# Designing a minibinder against a Prevotella peptidyl-prolyl cis-trans isomerase

The target is a peptidyl-prolyl cis-trans isomerase from Prevotella.

Target sequence: MIKNIVKFLLMALPLVMASCSETPGEPSEFEDWQNRNETYFNNLYQTAKSNPARYKVIRSWDLPENVATNPDNYIVAEVLHEGTSTESPMYTDSVTIHYRGCFIPTTSYPAGYVFDQTWTGDYDLTTMNSTTYTASTFIDGFTTALLNMHPGDRWRVTIPYALGYGKSTYAPSGATTSIPGYSTLVFDLTLVSFHRPGTTRP

Starting binder sequence: MSYEITYEAEPIELDNGSDGYTIDFTVRRFDDDGNDDGVVYLYELELYHLFGDPSIDEDQLKRYVARMAEDLLEYVKELEA

Backbone model:
């Protein structure tokens, strides 16, 4: 299971190719992608800093506070629902989650192209399947969010590419969808529960 | 009481072309006089590629394993309390 987690994150919705809906001579679906993604995240970061009632700006778990001086050292979490628990997972814990990950808006996908998800259709906790993973097995920004969430929380987590898949296109073998380099990622993320790792006593 | 955690990391192959590790942690307990009470917990965790790079470099491995060790020691202290 653990060694296949990345495959599940990228295989949720096959069939949507790199085909752009744009005609020759029009901006491509992913034209100027780096600048669009950087601008999107930097604008959201500034909005979030000015509205702490709605947003959390959270430093990457892997960065000391004296080094984290750029917006791309942080994630932005919009709180959609607040759970009643007060504890958060640790890096080594197993987490049970729902997620839907998308890119930033494009012409063909104004809500963002969904590159991976654990549920389809409308968000409905009574029907949605959940998945269990070790918290440490995700990209930095996703793990950063989980370490600060409580069971019952639902966040919209925006992850800059420095805490995501970075500057190179991520296209693992067998994947039907790739993540272009420099992509800002937007996750609708629910933490259902977590538990400590198993142990063997000698 | 005090606790010591040590680890051994062994490379593994992942099916997406990335390298990863199996990390075996051993937790020993010592009494207040420094006597070795022996191994009290064993943990086996996996760590694999997180960043679109085909491998985890040595500096990343050290940081990630250090964080795993910190978490496991905190959990052990909860169990032993």
């Amino acid at each position: 299971m653990i060694k296949n987690i990345v495959k599940f994150l990228l295989m949720a919705l096959p069939l949507v190719m790199a085909s752009c809906s744009e005609t020759p001579g029009e901006p491509s679906e992913f034209e100027d992608w780096q600048n669009r993604n950087e601008t999107y995240f930097n604008n959201l970061y500034q909005t979030a800093k000015s509205n702490p009632a709605r947003y959390k700006v959270i430093r990457s778990w892997d960065l000391p506070e004296n080094v984290a001086t750029n917006p791309d050292n942080y994630i932005v979490a919009e709180v959609l629902h607040e759970g009643t628990s007060t504890e958060s997972p640790m890096y080594t814990d197993s987490v049970t989650i729902h997620y839907r990950g998308c890119f930033i808006p494009t012409t063909s996908y104004p809500a963002g192209y969904v590159f991976d998800q654990t549920w389809t259709g409308d968000y409905d906790l009574t029907t949605m399947n959940s998945t269990t993973y070790t918290a440490s097995t995700f990209i930095d920004g996703f793990t950063t969010a989980l370490l600060n969430m409580h069971p019952g929380d639902r966040w919209r987590v925006t992850i800059p590419y420095a805490l995501g898949y970075g500057k190179s296109t991520y296209a693992p073998s067998g994947a039907t969808t790739s993540i272009p380099g420099y992509s800002t990622l937007v996750f609708d993320l629910t933490l259902v529960s977590f538990h400590r790792p198993g142990t063997t006593r000698p | 009481m005090s606790y010591e955690i040590t680890y051994e990391a062994e490379p593994i192959e992942l099916d997406n072309g990335s390298d990863g590790y199996t990390i075996d942690f051993t937790v020993r307990r010592f009494d207040d006089d420094g006597n070795d009470d022996g191994v009290v917990y064993l943990y086996e965790l996996e760590l694999y590629h997180l960043f679109g790079d085909p491998s985890i470099d040595e500096d990343q491995l050290k940081r990630y394993v250090a964080r795993m060790a910190e978490d496991l020691l905190e959990y052990v202290k909860e169990l032993e309390a």

Every structure and every shift in binding here comes from computation, not measurement.

## 1. Y43N/Y75L

What happens when two binder tyrosines shrink, in strand 3 and the helix?

Prediction: Y43N/Y75L is expected to be a far weaker binder, so the starting design remains the incumbent. Binder Y43 lies along target P197, G198 and T199, and binder Y75 against target R196 and P197. The candidate cannot be placed reliably, perhaps because this loop needs at least one of those rings.

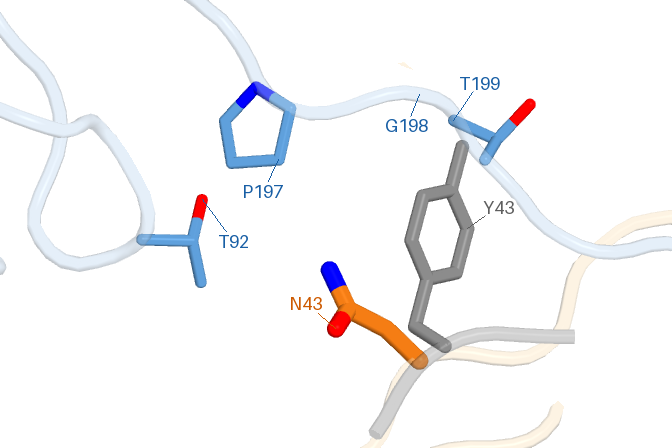
Y43N is shown with the old side chain in gray, the new in orange, and target T92, P197, G198 and T199 in blue. The close-ups each come from a single predicted structure, whose polar contacts are dashed; a bond that most other predictions lack is treated as absent in the text.

## 2. L42V/D71P

How does the binder fare with valine in strand 3 and proline in the helix?

Prediction: L42V/D71P is computed to be highly unfavorable and is dropped. In the incumbent, L42 hydrogen-bonds through its backbone to target T199 and T200, while D71 bonds to the backbone of target Y91 and T92. No dependable complex emerges for the candidate. Proline lacks the carboxylate and may distort the helix, though valine could contribute.

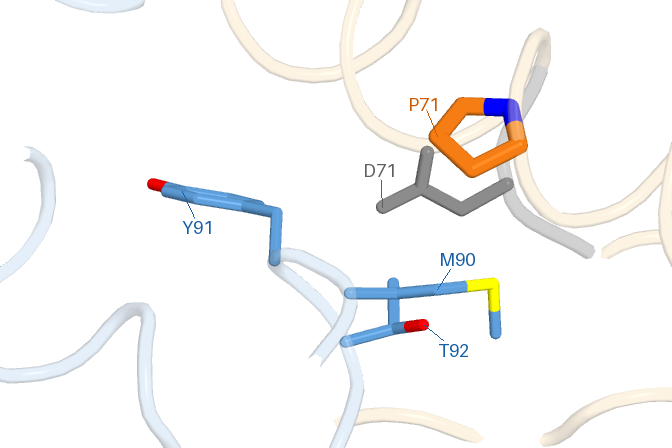
D71P appears beside target M90, Y91 and T92.

## 3. L45Y/E74Q

What follows from a strand 3 tyrosine and one less acid on the helix?

Prediction: L45Y/E74Q is a better predicted binder and becomes the incumbent. Binder Y45 keeps leucine's contact with target T92, adds a hydrogen bond to its backbone and reaches target T134. Binder position 74 touches target M90 either way. Tyrosine's reach and hydroxyl offer a plausible explanation, but neither change is tested alone.

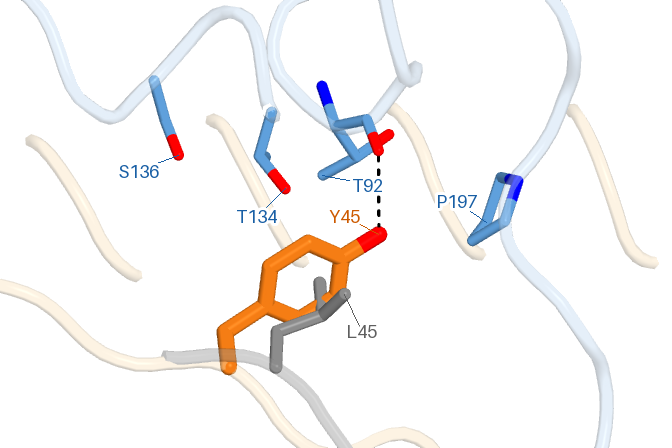
L45Y is drawn with target T92, T134, S136 and P197.

## 4. F51N/Y75H

What if a loop residue and a helix residue both become smaller and more polar?

Prediction: F51N/Y75H is predicted to be beneficial, and both changes carry forward. Binder F51 grazes target Y170, whereas N51 skims target A162 and G164 to G166. Binder H75 still rests on target R196 and P197 and adds a hydrogen bond to T199. A compact polar ring may suit that loop, although either change could be responsible.

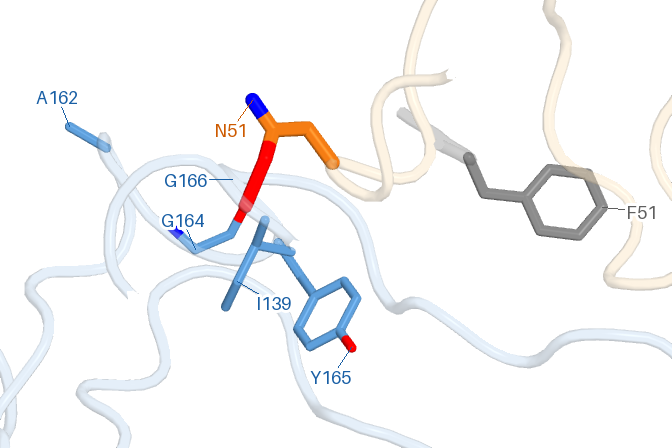
F51N is shown with target I139, A162, G164, Y165 and G166, the old binder laid onto the new pose.

## 5. V40K/L42W

How does strand 3 respond to lysine and tryptophan?

Prediction: V40K/L42W is predicted to be neutral, and the incumbent stays. Lysine gives up valine's faint contact with target T200 to P202. Binder W42 keeps the backbone pairing with target T200 and adds hydrogen bonds, but leans on R201 instead of T200 and P202. Binder V39 and Y41 lose packing, possibly offsetting the gains.

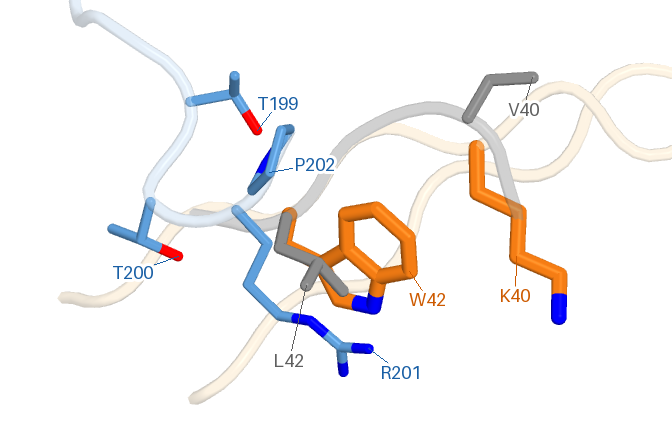
L42W and V40K appear with target T199, T200, R201 and P202.

## 6. M68I/L72I

What do two isoleucines do in the helix?

Prediction: M68I/L72I is a poorer predicted binder and is set aside. Binder I68 meets target Y91 and T92 as methionine does, but position 72 loses target T92, and binder Y45 loses its hydrogen bond there. Side chains that branch near the backbone may fit this patch less well.

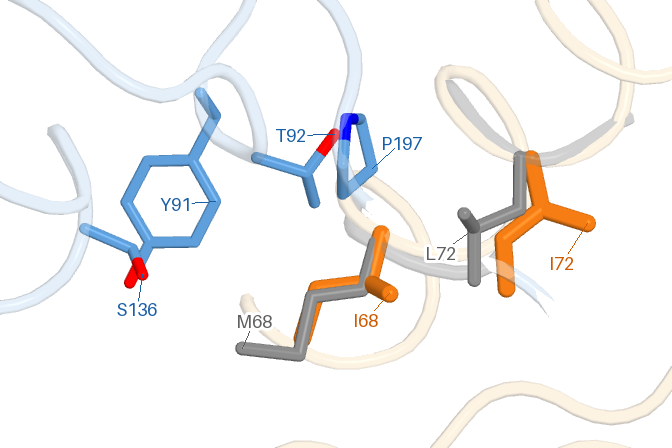
M68I and L72I are drawn with target Y91, T92, S136 and P197.

## 7. L42Q/R67A

What comes of glutamine in strand 3 and alanine in the helix?

Prediction: L42Q/R67A is predicted to be severely damaging, so the incumbent stands. Binder Q42 retains the backbone pairing with target T200 but loses packing against T200 and P202. Binder R67 spans target W61 and Y91, while alanine reaches only W61. Either loss could matter.

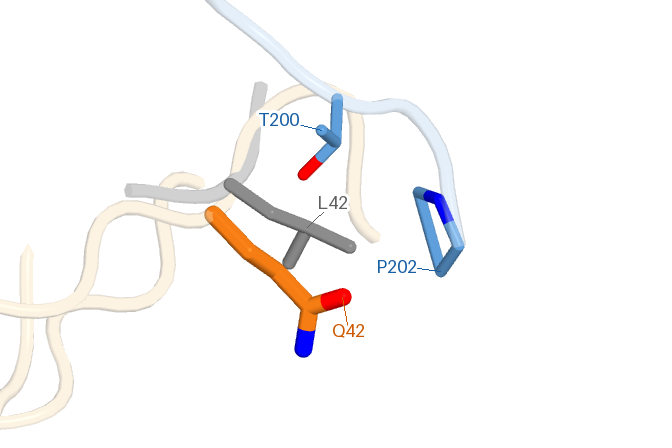
L42Q appears beside target T200 and P202.

## 8. S18L/L72I

How does L72I behave alongside a leucine in strand 2?

Prediction: S18L/L72I is predicted to be tolerated, without displacing the incumbent. Binder L18 reaches target Y170, where serine makes no lasting contact, and binder I72 again loses target T92. This casts suspicion on M68I in candidate 6, unless the new leucine masks a cost here.

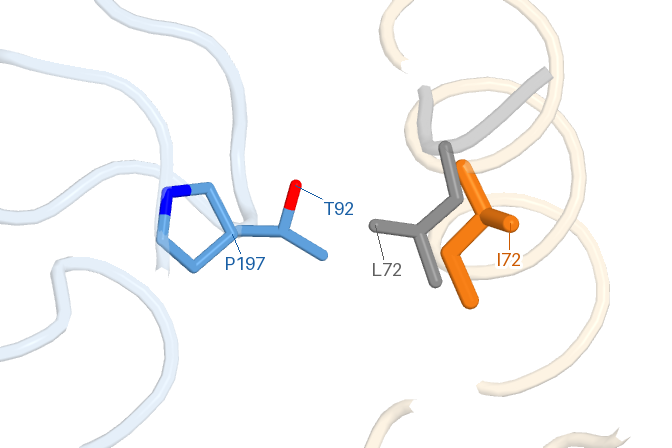
L72I is shown with target T92 and P197.

## 9. L42F/R67M

What about phenylalanine in strand 3 and methionine in the helix?

Prediction: L42F/R67M is expected to be a weaker binder and is not kept. Binder F42 preserves the backbone pairing and shifts onto target R201, much like the tolerated tryptophan. Binder M67 still touches target W61 and Y91, so the contacts leave the decline unexplained. Arginine's positive charge, which can attract aromatic faces, may be what is missing.

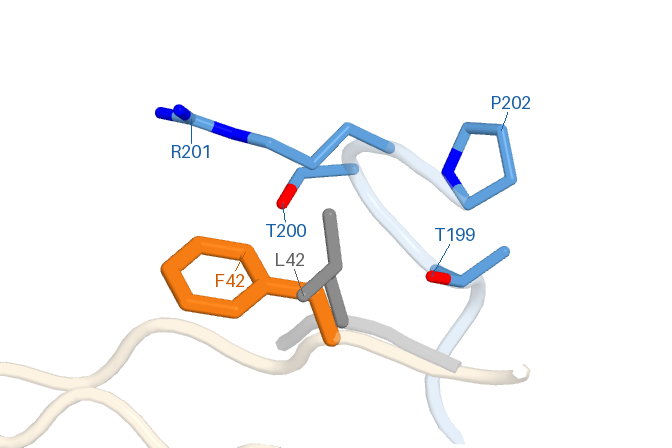
L42F is drawn with target T199, T200, R201 and P202.

## 10. Y48F/R63I

What happens without a loop hydroxyl and a helix charge?

Prediction: Y48F/R63I is computed to be neutral, leaving the incumbent in place. Either ring at binder position 48 rests on target T137. Binder position 63 trades a salt bridge with target D62 for nonpolar contact with W61, suggesting that the bridge is replaceable.

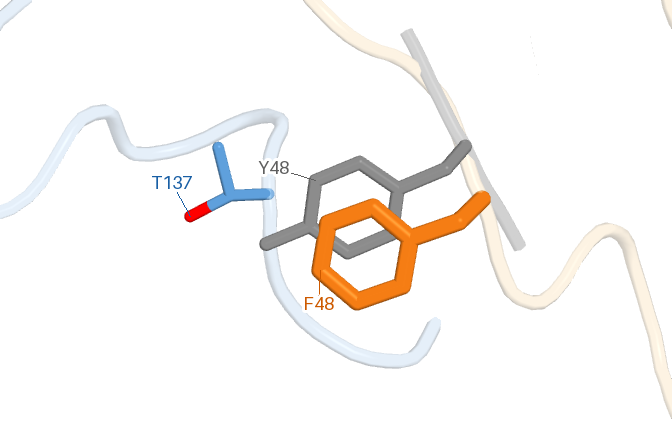
Y48F appears next to target T137.

## 11. G52S/R67L

How do a loop serine and a helix leucine affect binding?

Prediction: G52S/R67L is a much poorer predicted binder and is discarded. Binder position 52 stays peripheral, brushing target Y165 as glycine and A162, G166 and K167 as serine. Binder L67 keeps target W61 but loses Y91, echoing alanine. That again hints at a role for arginine, though glycine's flexibility could also count.

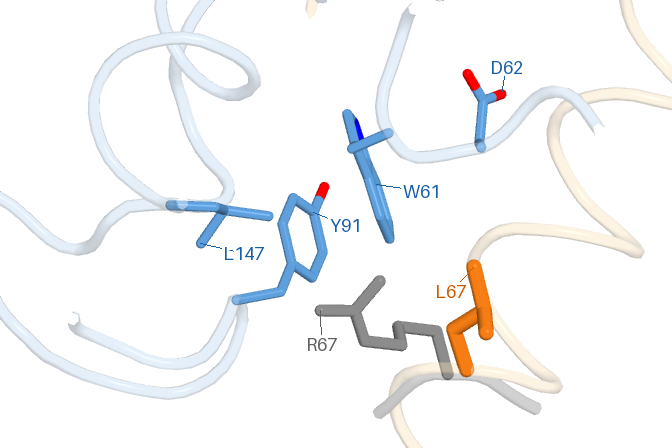
R67L is shown with target W61, D62, Y91 and L147.

## 12. N51I/M68V

What results from branched nonpolar residues in the loop and helix?

Prediction: N51I/M68V is predicted to be deleterious, and the incumbent holds. Binder I51 settles against target G164 and Y165, which asparagine only skims, and binder V68 retains target Y91 and T92. However, the binder shifts, and its V39 and Y41 lose their packing on the target's tail. Local gains may come at the expense of the overall fit.

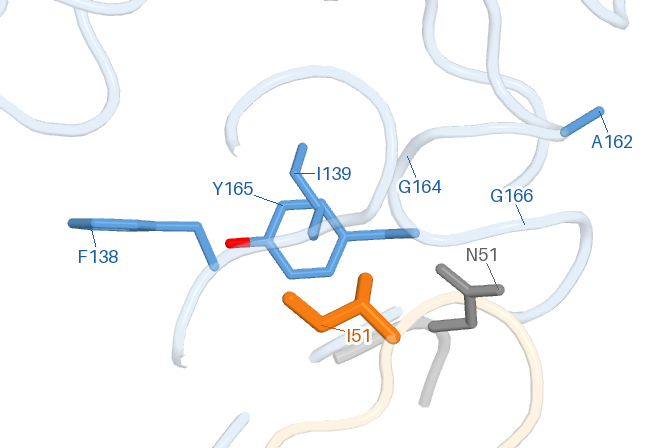
N51I is drawn with target F138, I139, A162, G164, Y165 and G166.

## 13. L50I/L79F

Does reshaping two leucines, in the loop and helix, make a difference?

Prediction: L50I/L79F is expected to bind about as well as the incumbent, which stays. Binder L50 has no persistent partner at this stage, and I50 only grazes target I139, G164 and Y165. Binder F79 loses leucine's contact with target T199, which therefore seems dispensable.

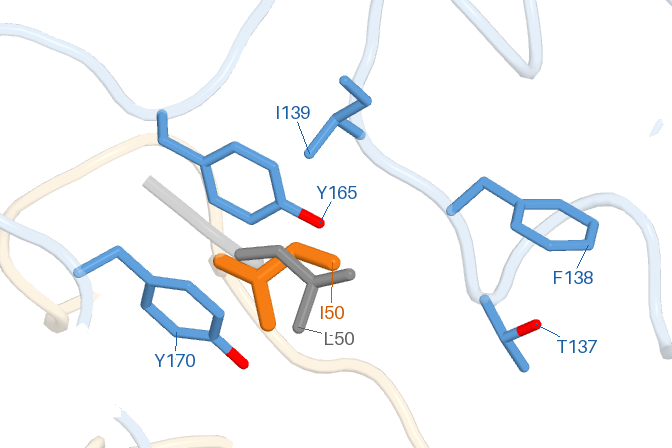
L50I appears with target T137, F138, I139, Y165 and Y170.

## 14. Y43K/D53P

What do lysine in strand 3 and proline in the loop bring?

Prediction: Y43K/D53P is computed to be unfavorable and is dropped. Binder K43 keeps target P197 but loses tyrosine's packing and hydrogen bond with T199. Binder position 53 exchanges a hydrogen bond to target S168 for contact with Y165. Together with candidate 1, this suggests a preference for tyrosine at binder position 43, without isolating it.

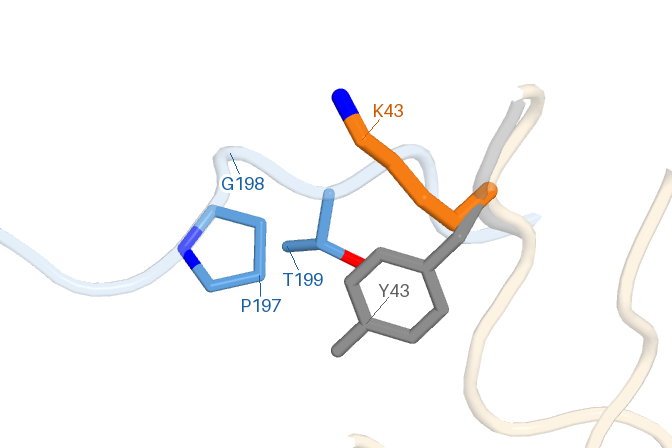
Y43K is shown beside target P197, G198 and T199.

## 15. Y48I/Y64H

What if a loop tyrosine becomes isoleucine and a helix tyrosine becomes histidine?

Prediction: Y48I/Y64H is predicted to be tolerated but is not adopted. Binder I48 still meets target T137, so a ring seems unnecessary there. Binder H64 keeps target W61, loses D62 and hydrogen-bonds to Y91, possibly an even exchange.

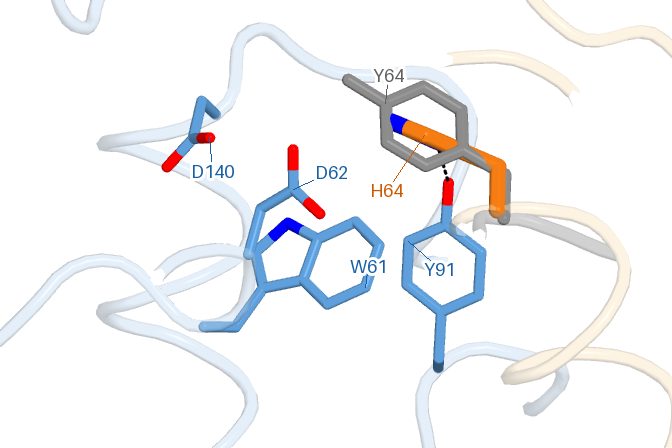
Y64H is drawn with target W61, D62, Y91 and D140.

## 16. L50V/Q74E

How does a loop valine combine with restoring the helix glutamate?

Prediction: The computed effect of L50V/Q74E is neutral, so the incumbent remains. Binder V50 brushes target F138, I139 and D140, whereas leucine has no stable contact. Binder position 74 keeps target M90. The apparent indifference to its charge points toward L45Y as the useful change in candidate 3.

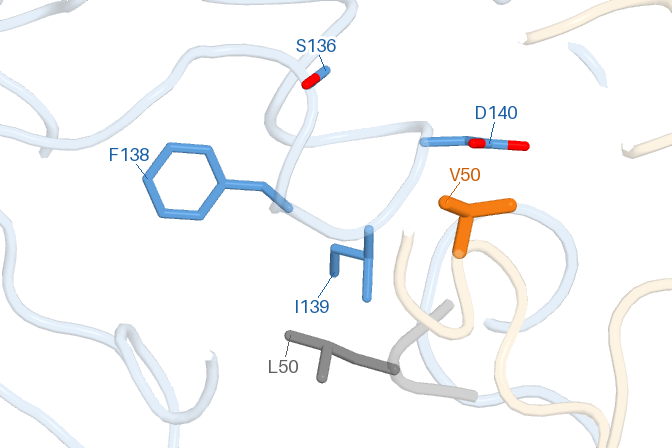
L50V appears with target S136, F138, I139 and D140, the old binder laid onto the new pose.

## 17. D53A/E78H

What follows from replacing acids in the loop and helix?

Prediction: D53A/E78H is expected to be a stronger binder and takes over as incumbent. Binder position 53 gives up its hydrogen bond to target S168 and nestles against Y165 and Y170. Binder H78 loses the salt bridge to target R196 and finds no regular partner. Meanwhile, binder L50 gains packing on target Y133 and a backbone pairing with T137. A methyl group may seat the loop better against the tyrosines, though the two changes are not separated.

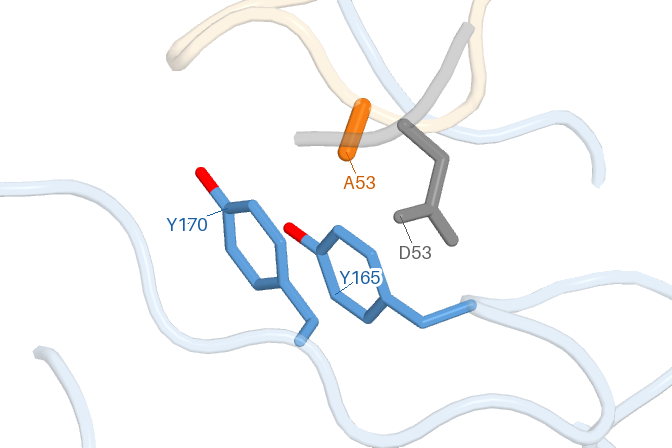
D53A is shown with target Y165 and Y170, the old binder laid onto the new pose.

## 18. R63S/R67V

What happens when two helix arginines become short and uncharged?

Prediction: R63S/R67V is predicted to be strongly deleterious and is rejected. In the incumbent, R63 forms a salt bridge with target D62, and R67 lies against target W61 and Y91. The candidate's placement is too uncertain to read contacts from. Since an earlier replacement of binder R63 is tolerated, losing R67 is the likelier cause.

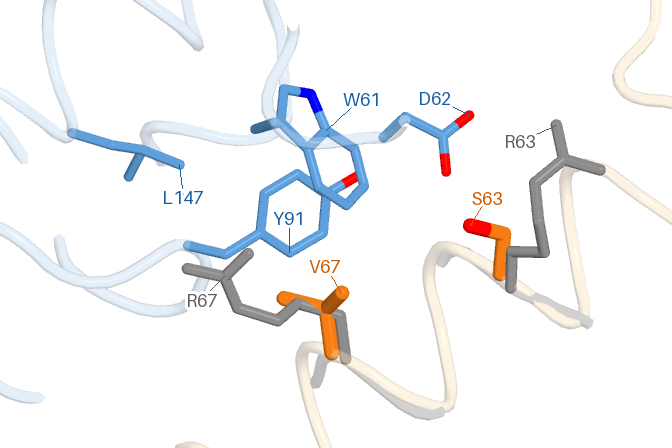
R67V and R63S appear with target W61, D62, Y91 and L147, the candidate laid onto the earlier design's pose.

## Which design comes out ahead?

Candidate 17 carries L45Y/F51N/D53A/E74Q/Y75H/E78H. It is a far better predicted binder than the starting design, with a confidently modelled interface.

Final binder sequence: MSYEITYEAEPIELDNGSDGYTIDFTVRRFDDDGNDDGVVYLYEYELYHLNGAPSIDEDQLKRYVARMAEDLLQHVKHLEA

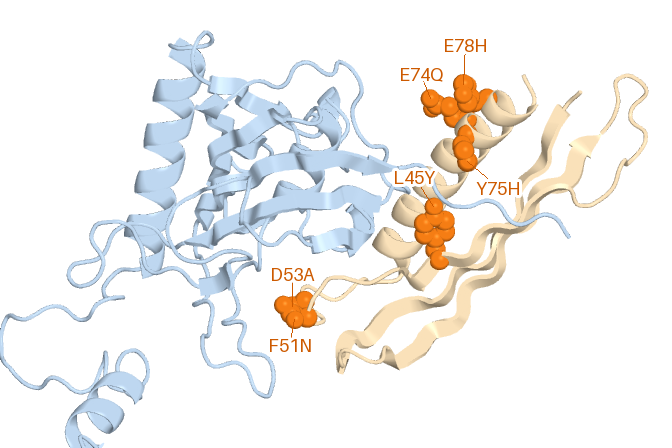
The final complex shows the target in pale blue and the binder in pale orange, with side chains that differ from the start as orange spheres.

## What does this target want from a binder?

Because changes come in pairs, each preference is an inference. On the binder's helix, the predictions favor a long cationic arginine at 67 against target W61 and Y91, a flexible methionine at 68 against target Y91 and T92, and an aspartate at 71 to accept a backbone hydrogen bond. Histidine at 75 appears to suit target R196 and P197.

On the binder's strand 3, they favor backbone pairing between position 42 and target T200, with tyrosines at 43 and 45 that both pack and hydrogen-bond. In the binder's loop, asparagine at 51 and a small nonpolar residue at 53 accompany predicted gains near target Y165 and Y170. Binder positions 48, 50, 63, 64 and 74 appear more permissive.

The predictions argue against replacing binder R67 or Y43, putting isoleucine or valine at 68, or introducing proline at 71.